User: What is the target, and where does the antibody meet it?

Reply: The target is the eukaryotic 13 kDa ribonucleoprotein-associated protein. The site spans its C-terminal helix and tail, a neighboring helix, loop and strand, and residues near the N-terminus.

User: Here are the sequences.

Target: MSAQPNPKAFPLANAQLTNQILDLIQQAQHYKQLKKGANEATKTLNRGICEFIVMTADVEPIEIVLHLPLLCEDKNVPYVFLPSKTALGRACGVSRPVIAASVTTNEARELNAQIQAVKNEIEKLLI

Starting antibody Fv: VH: DVQLKQSGSSLVQPSQSLSVTCTVSGFSLTRRGIHWVRQSPGKGLEWLGVINFLGKKFYNAAFISRLSITKDNSKSQVFFKMNSLQARDTAIYYCARAGLGALRPNDTDYWGQGTSVTVSS VL: DIQVTQTPSSLSASLGGKVTITCKTSQDIGNQLAWYQHKPGKGPRLLIHYTSRLQPGIPSRFSGSGSGRDYSFSISNLEPEDIATYYCLQTNNGVTFGGGTKLEIK

Co-folded model of the target and the binder:
Amino acid sequence: MSAQPNPKAFPLANAQLTNQILDLIQQAQHYKQLKKGANEATKTLNRGICEFIVMTADVEPIEIVLHLPLLCEDKNVPYVFLPSKTALGRACGVSRPVIAASVTTNEARELNAQIQAVKNEIEKLLI
Amino acid sequence: DVQLKQSGSSLVQPSQSLSVTCTVSGFSLTRRGIHWVRQSPGKGLEWLGVINFLGKKFYNAAFISRLSITKDNSKSQVFFKMNSLQARDTAIYYCARAGLGALRPNDTDYWGQGTSVTVSS
Amino acid sequence: DIQVTQTPSSLSASLGGKVTITCKTSQDIGNQLAWYQHKPGKGPRLLIHYTSRLQPGIPSRFSGSGSGRDYSFSISNLEPEDIATYYCLQTNNGVTFGGGTKLEIK
């Protein structure tokens, strides 16, 4: 019971989609299309350069990221929770946990197809 | 005050189409999706599909070949169309803004009043 | 597509008693299961979300449990207002209602 994901972490990616997203985030970091942290993610949403937002379901308290779903809805941007802040941190290329990240549009044309594929899968969860 | 108002009840001939309009107030269709659910005597509640806040549509596989959900954000309307109705499609059809297991702030289920559809033989 | 098998399809119970309804899913749904109450002439009412979490205003005599593919819902100290049809709902992959359980008083 206590190991269950936080129910406020909606929508939660399954294992296959999580791996797909983490792979994309690692590439987005390489192409400088990644912003890490809740404040930086907020800025990308307000600037209209955000393709999608990831958050983590194991952040405590989860309320520190819960403004992001509301802002994404307001800006018409897809969003998803991943299970592990430690795994997101590794994908982001840092040795610390990362609780939120933004994949941006402005710096990588090589990733466009993969970004769109991930966005489509995330959109299936936003019901 | 969140409200979902549906177009009125229908008597439909076999093989004809059903159209239901759900008009929402108290929130924007750019922030919330709208689900369609029916209640039939034989099968109880069945989820039919959704149009999400991004405008993407997802349908129950059993209905995908004959179901179309669209919306007009500026009119706060969602349009449900189902083709090729048969007697088994006799049901009450609902539109709903449903949280479906999410705990977003103020994420309470809101249901339309229902549209009773009878498919005569 | 995820299949949801809800049992029993109907049950009878005495006021003050306890009933248990089960839902089994064709695959692990990560506790993304809700329980709804449906009375004629009204929209469905969400009772429990995420397997075991009561909605605000729902009495503690309603409870849910389970994990993986196996989930249970119970009502203790049955009252007349509990006469209804109950449904589980999975939202892990698509959206699927269980077949429903009609609760009657004998």
């Amino acid at each position: 019971m206590s190991a269950q994901p936080n129910p406020k972490a909606f929508p939660l990616a399954n294992a296959q989609l999580t791996n797909q997203i983490l792979d994309l985030i690692q590439q987005a970091q390489h192409y400088k299309q990644l912003k890490k942290g809740a404040n930086e993610a907020t800025k990308t949403l307000n600037r209209g350069i955000c393709e999608f937002i990831v958050m983590t379901a194991d952040v405590e308290p989860i309320e520190i990221v819960l403004h992001l779903p509301l802002l994404c809805e307001d800006k018409n941007v897809p969003y998803v929770f991943l299970p592990s802040k430690t795994a997101l941190g590794r994908a982001c290329g840092v040795s610390r946990p990362v609780i939120a990240a933004s994949v941006t549009t402005n710096e990588a044309r090589e990733l466009n197809a993969q970004i769109q594929a991930v966005k489509n899968e995330i959109e299936k969860l936003l019901i | 005050d969140v409200q979902l108002k549906q177009s009125g009840s229908s008597l439909v001939q076999p093989s004809q189409s059903l159209s239901v309009t759900c008009t929402v107030s108290g929130f924007s269709l750019t922030r919330r999706g709208i689900h369609w659910v029916r209640q039939s005597p034989g099968k109880g509640l069945e989820w039919l599909g959704v149009i999400n806040f991004l405008g993407k549509k997802f349908y129950n596989a059993a209905f995908i070949s004959r179901l179309s959900i669209t919306k007009d954000n500026s009119k706060s309307q969602v349009f449900f169309k189902m083709n090729s109705l048969q007697a088994r499609d006799t049901a009450i059809y609902y539109c709903a803004r449903a949280g479906l297991g999410a705990l977003r702030p103020n994420d309470t289920d809101y249901w339309g009043q229902g549209t009773s559809v009878t498919v005569s033989s | 597509d995820i299949q949801v098998t809800q049992t029993p399809s109907s049950l009878s119970a005495s006021l003050g008693g306890k009933v248990t309804i089960t839902c089994k899913t064709s695959q692990d749904i990560g506790n993304q299961l809700a329980w709804y109450q449906h009375k004629p002439g009204k929209g469905p009412r969400l009772l429990i979300h995420y397997t075991s979490r009561l909605q605000p205003g729902i009495p503690s005599r309603f409870s849910g449990s389970g994990s993986g593919r196996d989930y249970s819902f119970s009502i203790s100290n049955l009252e007349p207002e509990d006469i209804a049809t109950y449904y589980c709902l999975q939202t892990n992959n698509g959206v699927t209602f269980g077949g429903g359980t009609k609760l009657e008083i004998k």

How do they fit together?

Reply: All structures and binding effects here come from structure prediction, not from laboratory measurement. HC and LC mark the antibody's heavy and light chains, and unprefixed residues are the target's. Numbering is sequential along each chain.

In CDR-H2, HC Asn52 hydrogen-bonds to the backbone of Glu123 and Leu126, and HC Lys56 forms a salt bridge with Glu123. HC Phe53, HC Leu54 and HC Phe58 provide packing around them. HC Arg31 pairs with Asp74 and HC Arg104 with Glu73, while the light chain rests against Pro5 and Pro7.

User: What happens with HC N52L and HC L103D?

Reply: The result is a large predicted loss. Leucine's side chain cannot make the hydrogen bonds of HC Asn52, whereas HC Leu103 has no stable contact to lose. That suggests the asparagine matters, but the mutations come together and the complex cannot be modelled reliably.

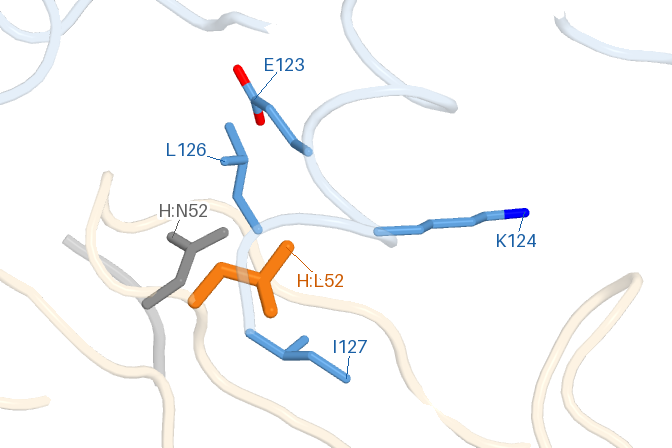
HC N52L is shown near Glu123, Lys124, Leu126 and Ile127, with the old side chain gray, the new one orange and target residues blue. Only one of the repeated predictions is pictured each time, with dashes for its possible hydrogen bonds; the text follows the consensus of the predictions, so the two can differ.

User: What about HC T30K with HC N52M?

Reply: This pair is predicted to be very harmful. No dependable binding arrangement emerges. HC Thr30 only grazes Glu73 beforehand, so the likelier cause is again replacing the amide of HC Asn52 with a nonpolar group.

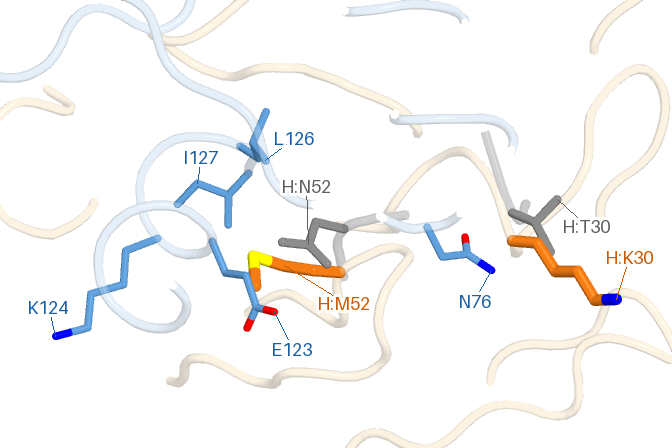
HC N52M and HC T30K appear with Asn76, Glu123, Lys124, Leu126 and Ile127.

User: And HC K56L?

Reply: It brings a large predicted loss by itself. HC Lys56 lies against Glu123 and pairs with its charge. Leucine keeps the hydrocarbon but cannot form the salt bridge, which may be why the antibody's placement becomes uncertain.

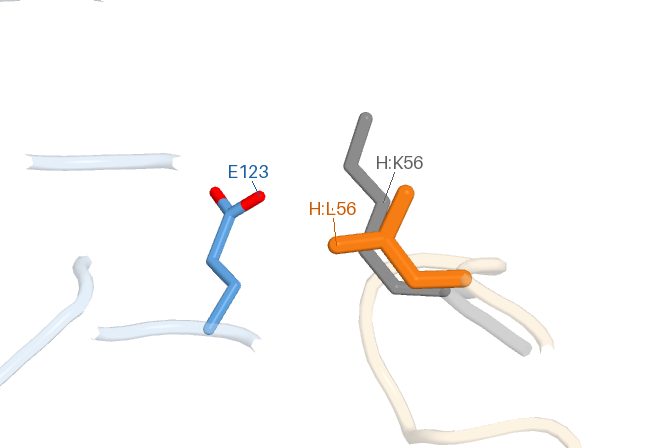
HC K56L is shown beside Glu123.

User: How does HC K57P fare?

Reply: It is predicted to be helpful, making this the best design so far. Neither lysine nor proline keeps contact with the target here, so contacts do not explain the gain. Proline restricts the backbone and might steady CDR-H2 between HC Lys56 and HC Phe58.

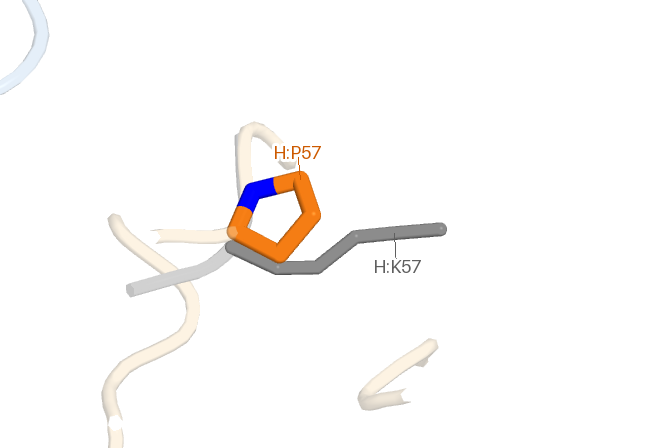
HC K57P is shown with no target residue close enough to draw.

User: Building on that, what do HC R31E and HC L103K do?

Reply: They give a predicted loss. In the best design so far, HC Arg31 forms a salt bridge with Glu73, and HC Leu103 in CDR-H3 rests on Phe10. The new glutamate only brushes the like-charged Glu73. The lysine leaves Phe10 to lie against Pro69, pair with Glu73 and hydrogen-bond to Tyr79, apparently without making up for what is lost.

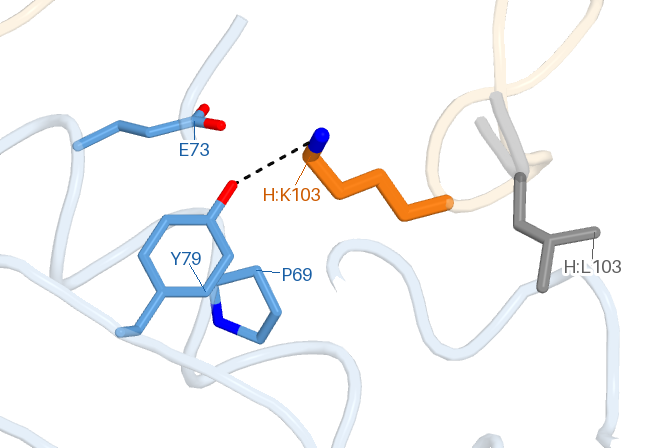
HC L103K appears with Pro69, Glu73 and Tyr79, with the old binder overlaid on the new pose.

User: What about HC R31I, HC N52V, HC L103A and LC Q32L?

Reply: Together they are predicted to be harmful. The isoleucine gives up the Glu73 salt bridge, the valine loses the hydrogen bond to the Glu123 backbone, and the alanine no longer reaches Phe10. The faint contact of LC Gln32 with Leu12 also goes. The antibody shifts and HC Lys56 loses its salt bridge, so no single mutation can be blamed.

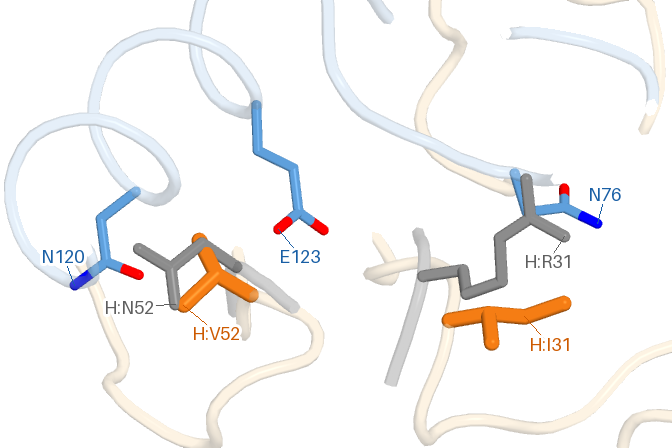
HC N52V and HC R31I appear with Asn76, Asn120 and Glu123, with the old binder overlaid on the new pose.

User: What does HC L103G do?

Reply: It produces a predicted loss. Leucine's packing against Phe10 gives way to glancing contacts with Pro7 and Lys8. Glycine removes hydrophobic surface and may loosen the loop, and either could account for the result.

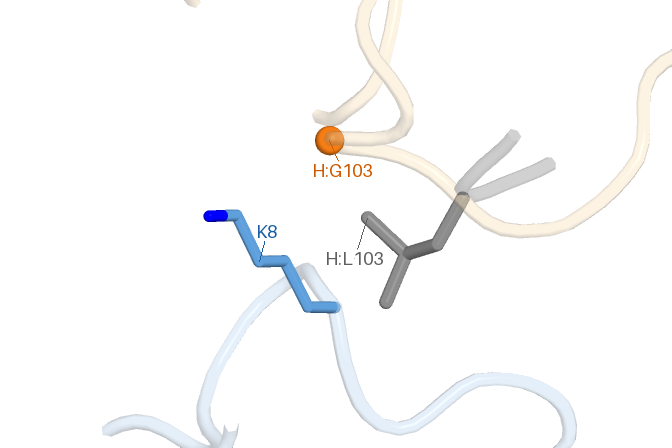
HC L103G appears near Lys8, with the old binder overlaid on the new pose.

User: And HC G33E, HC F53L, HC F58W and LC Y50F?

Reply: A large loss is predicted. Beforehand, HC Phe53 lies against Glu73, Tyr79 and Leu126, HC Phe58 against Glu123 and Lys124, and LC Tyr50 against Pro5. HC Gly33 has no lasting contact, but glutamate adds bulk and charge that may suit this acidic site poorly. With no trustworthy model of the new complex, the cause stays open.

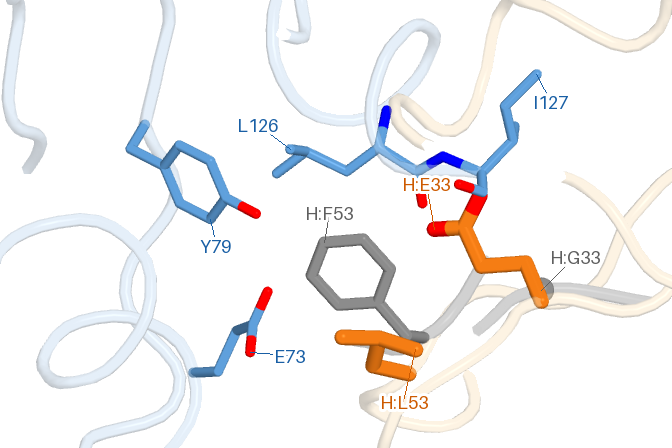
HC F53L and HC G33E appear with Glu73, Tyr79, Leu126 and Ile127, with the variant overlaid on the earlier pose.

User: How about HC R31K with HC F53L?

Reply: This is a predicted gain, and both mutations join HC K57P in the best design so far. HC Lys31 keeps the Glu73 salt bridge and also packs against that residue. HC Leu53 gives up the ring's contacts with Glu73 and Tyr79 but stays against Leu126, adding a backbone-to-backbone hydrogen bond to it. The smaller side chain may let the loop settle closer, though neither mutation is tested alone.

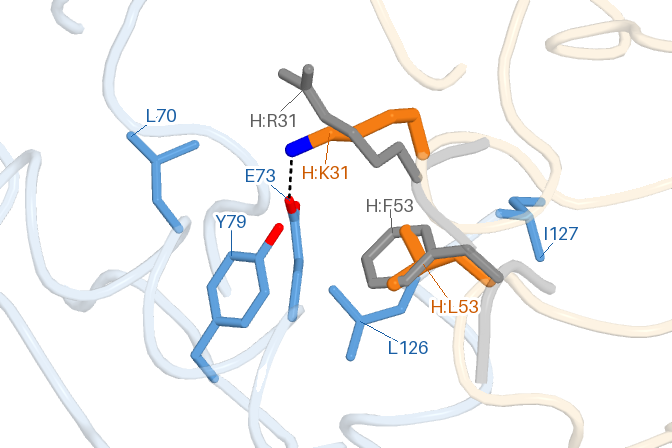
HC F53L and HC R31K are shown with Leu70, Glu73, Tyr79, Leu126 and Ile127.

User: What follows from HC L103G with LC N92F, LC N93D and LC G94L?

Reply: The set is predicted to be helpful and is carried forward. These CDR-L3 positions previously make no stable contact. Now LC Asp93 forms a salt bridge with Lys124, despite sitting near the like-charged Glu121. LC Leu94 packs against Lys124, and LC Phe92 skims Asn14 and Gln16.

HC Leu103, by now resting on Ile127, becomes a glycine that just grazes Phe10. Since that mutation alone is a predicted loss in an earlier design, the light chain plausibly supplies the gain.

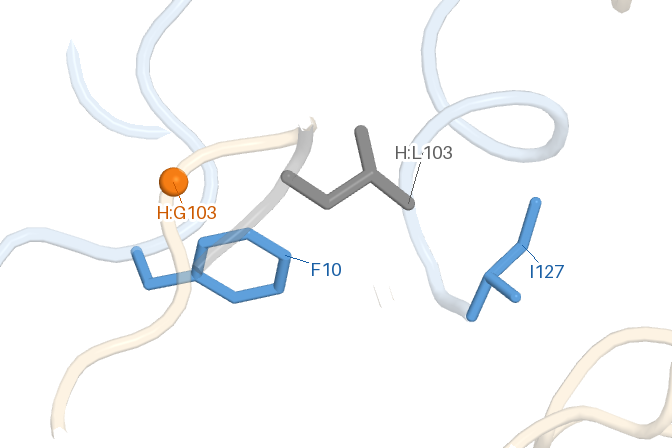
HC L103G is shown with Phe10 and Ile127.

User: What about HC N52R?

Reply: It is predicted to be very harmful. HC Asn52 hydrogen-bonds to the Glu123 backbone, and with arginine the antibody finds no reliable placement. Arginine can donate hydrogen bonds too, so this position probably needs asparagine's compact size as well as its polarity.

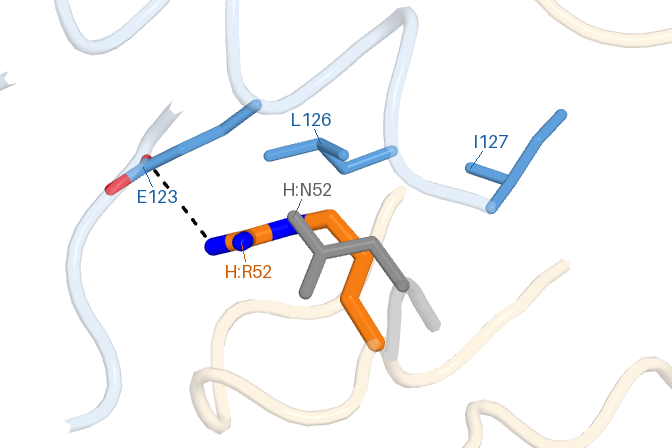
HC N52R is shown with Glu123, Leu126 and Ile127.

User: And HC L54R with LC F92L?

Reply: The design shows a large predicted loss. HC Leu54 nestles against Asn76, Pro78 and Leu126. Arginine loses Pro78 but hydrogen-bonds to Asn76 and pairs with Glu123, while LC Leu92 loses the phenylalanine's light contacts.

Although HC Asn52 gains a hydrogen bond to Glu123, HC Lys56 loses its salt bridge, HC Arg104 its bond to the Ile127 backbone, and HC Pro105 its contact with Pro7. The new arginine may compete with HC Lys56 for Glu123.

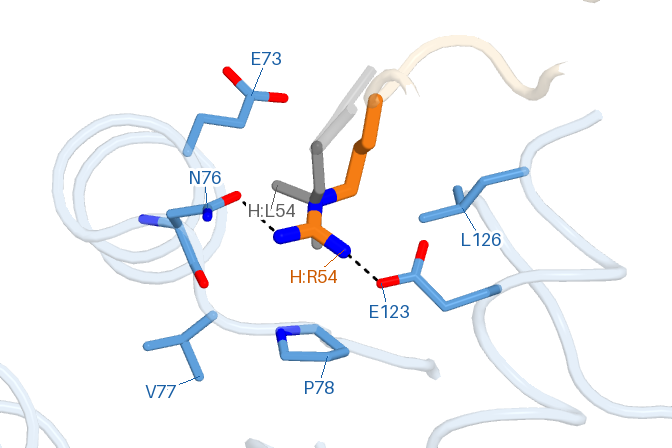
HC L54R is shown with Glu73, Asn76, Val77, Pro78, Glu123 and Leu126.

User: How do HC T30V, HC L53F, HC L54V and LC L94Y fare?

Reply: They are predicted to be strongly harmful. HC Val30 and HC Phe53 gain backbone hydrogen bonds to Asn76, and the ring spreads over Glu73, Asn76, Val77, Tyr79 and Leu126, but the backbone bond to Leu126 disappears. HC Val54 loses Pro78 and Leu126, and LC Tyr94 scarcely reaches Lys124.

The antibody shifts, with HC Lys31 switching from Glu73 to Asp74 and HC Arg104 releasing the Ile127 backbone. A poorer hold on the tail seems to outweigh both the new contacts and the separation of LC Asp93 from Glu121.

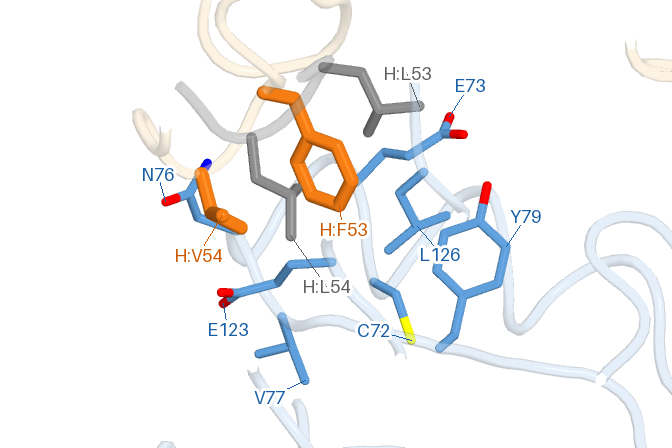
HC L53F and HC L54V are shown with Glu73, Asn76, Val77, Tyr79, Glu123 and Leu126.

User: What about HC F58M, HC A102P, HC G103E and LC L94F?

Reply: They amount to a predicted loss. HC Phe58 lies against Glu123 and Lys124, whereas methionine turns to Ile127. HC Pro102 skims Phe10 as alanine does, HC Glu103 makes no lasting contact, and LC Phe94 stays on Lys124.

HC Asn52 gains contacts with Glu123, Leu126 and Ile127, but HC Lys56 loses its bonds to Asn120 and Glu123, and HC Arg104 leaves Phe10. Those indirect losses may explain the outcome.

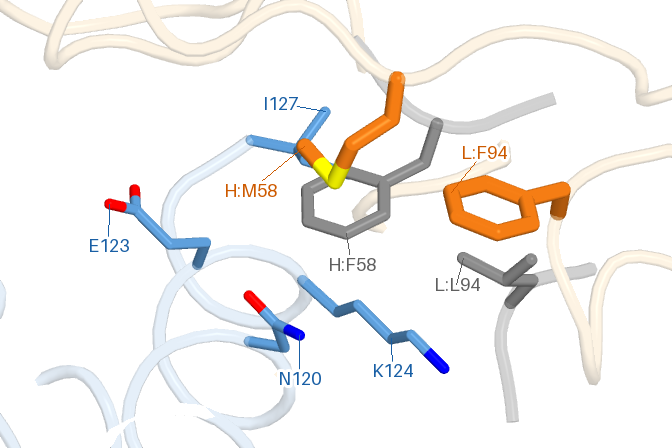
HC F58M and LC L94F are shown with Asn120, Glu123, Lys124 and Ile127.

User: Which design is best overall?

Reply: It is the one carrying HC R31K, HC F53L, HC K57P, HC L103G, LC N92F, LC N93D and LC G94L, a large predicted gain over the start with a confidently modelled interface.

Its sequence: VH: DVQLKQSGSSLVQPSQSLSVTCTVSGFSLTKRGIHWVRQSPGKGLEWLGVINLLGKPFYNAAFISRLSITKDNSKSQVFFKMNSLQARDTAIYYCARAGLGAGRPNDTDYWGQGTSVTVSS VL: DIQVTQTPSSLSASLGGKVTITCKTSQDIGNQLAWYQHKPGKGPRLLIHYTSRLQPGIPSRFSGSGSGRDYSFSISNLEPEDIATYYCLQTFDLVTFGGGTKLEIK

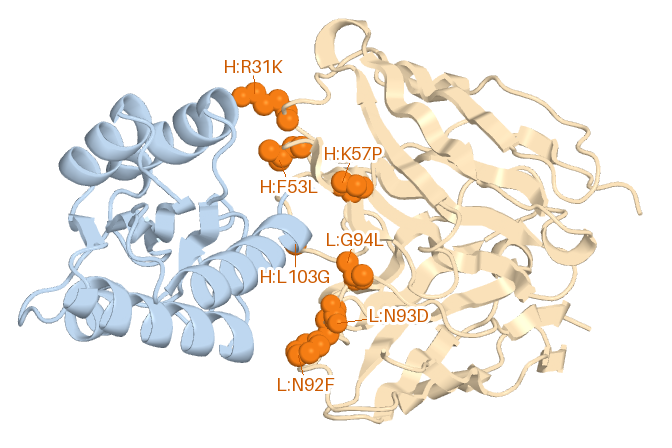
The whole final complex is shown with the target pale blue, the binder pale orange and side chains that differ from the start as orange spheres.

User: What does this target want from a binder?

Reply: The predictions favor a grip on the C-terminal helix and tail, centered on a compact amide, HC Asn52, at the Glu123 backbone and a positive charge, HC Lys56, at its side chain. Around these, they favor HC Leu53 and HC Leu54 against Leu126, aromatic HC Phe58 over Glu123 and Lys124, and HC Pro57 within the loop. HC Arg32, HC His35 and HC Val50 surround Ile127, while HC Arg104 bonds to its backbone.

At the edges, they favor a positive residue such as HC Lys31 facing Glu73, and acidic LC Asp93 with aliphatic LC Leu94 at Lys124, though these preferences rest on combined mutations. They disfavor nonpolar or bulky replacements for HC Asn52, and new contacts that come at the cost of the HC Lys56 salt bridge or the hydrogen bonds to the tail's backbone.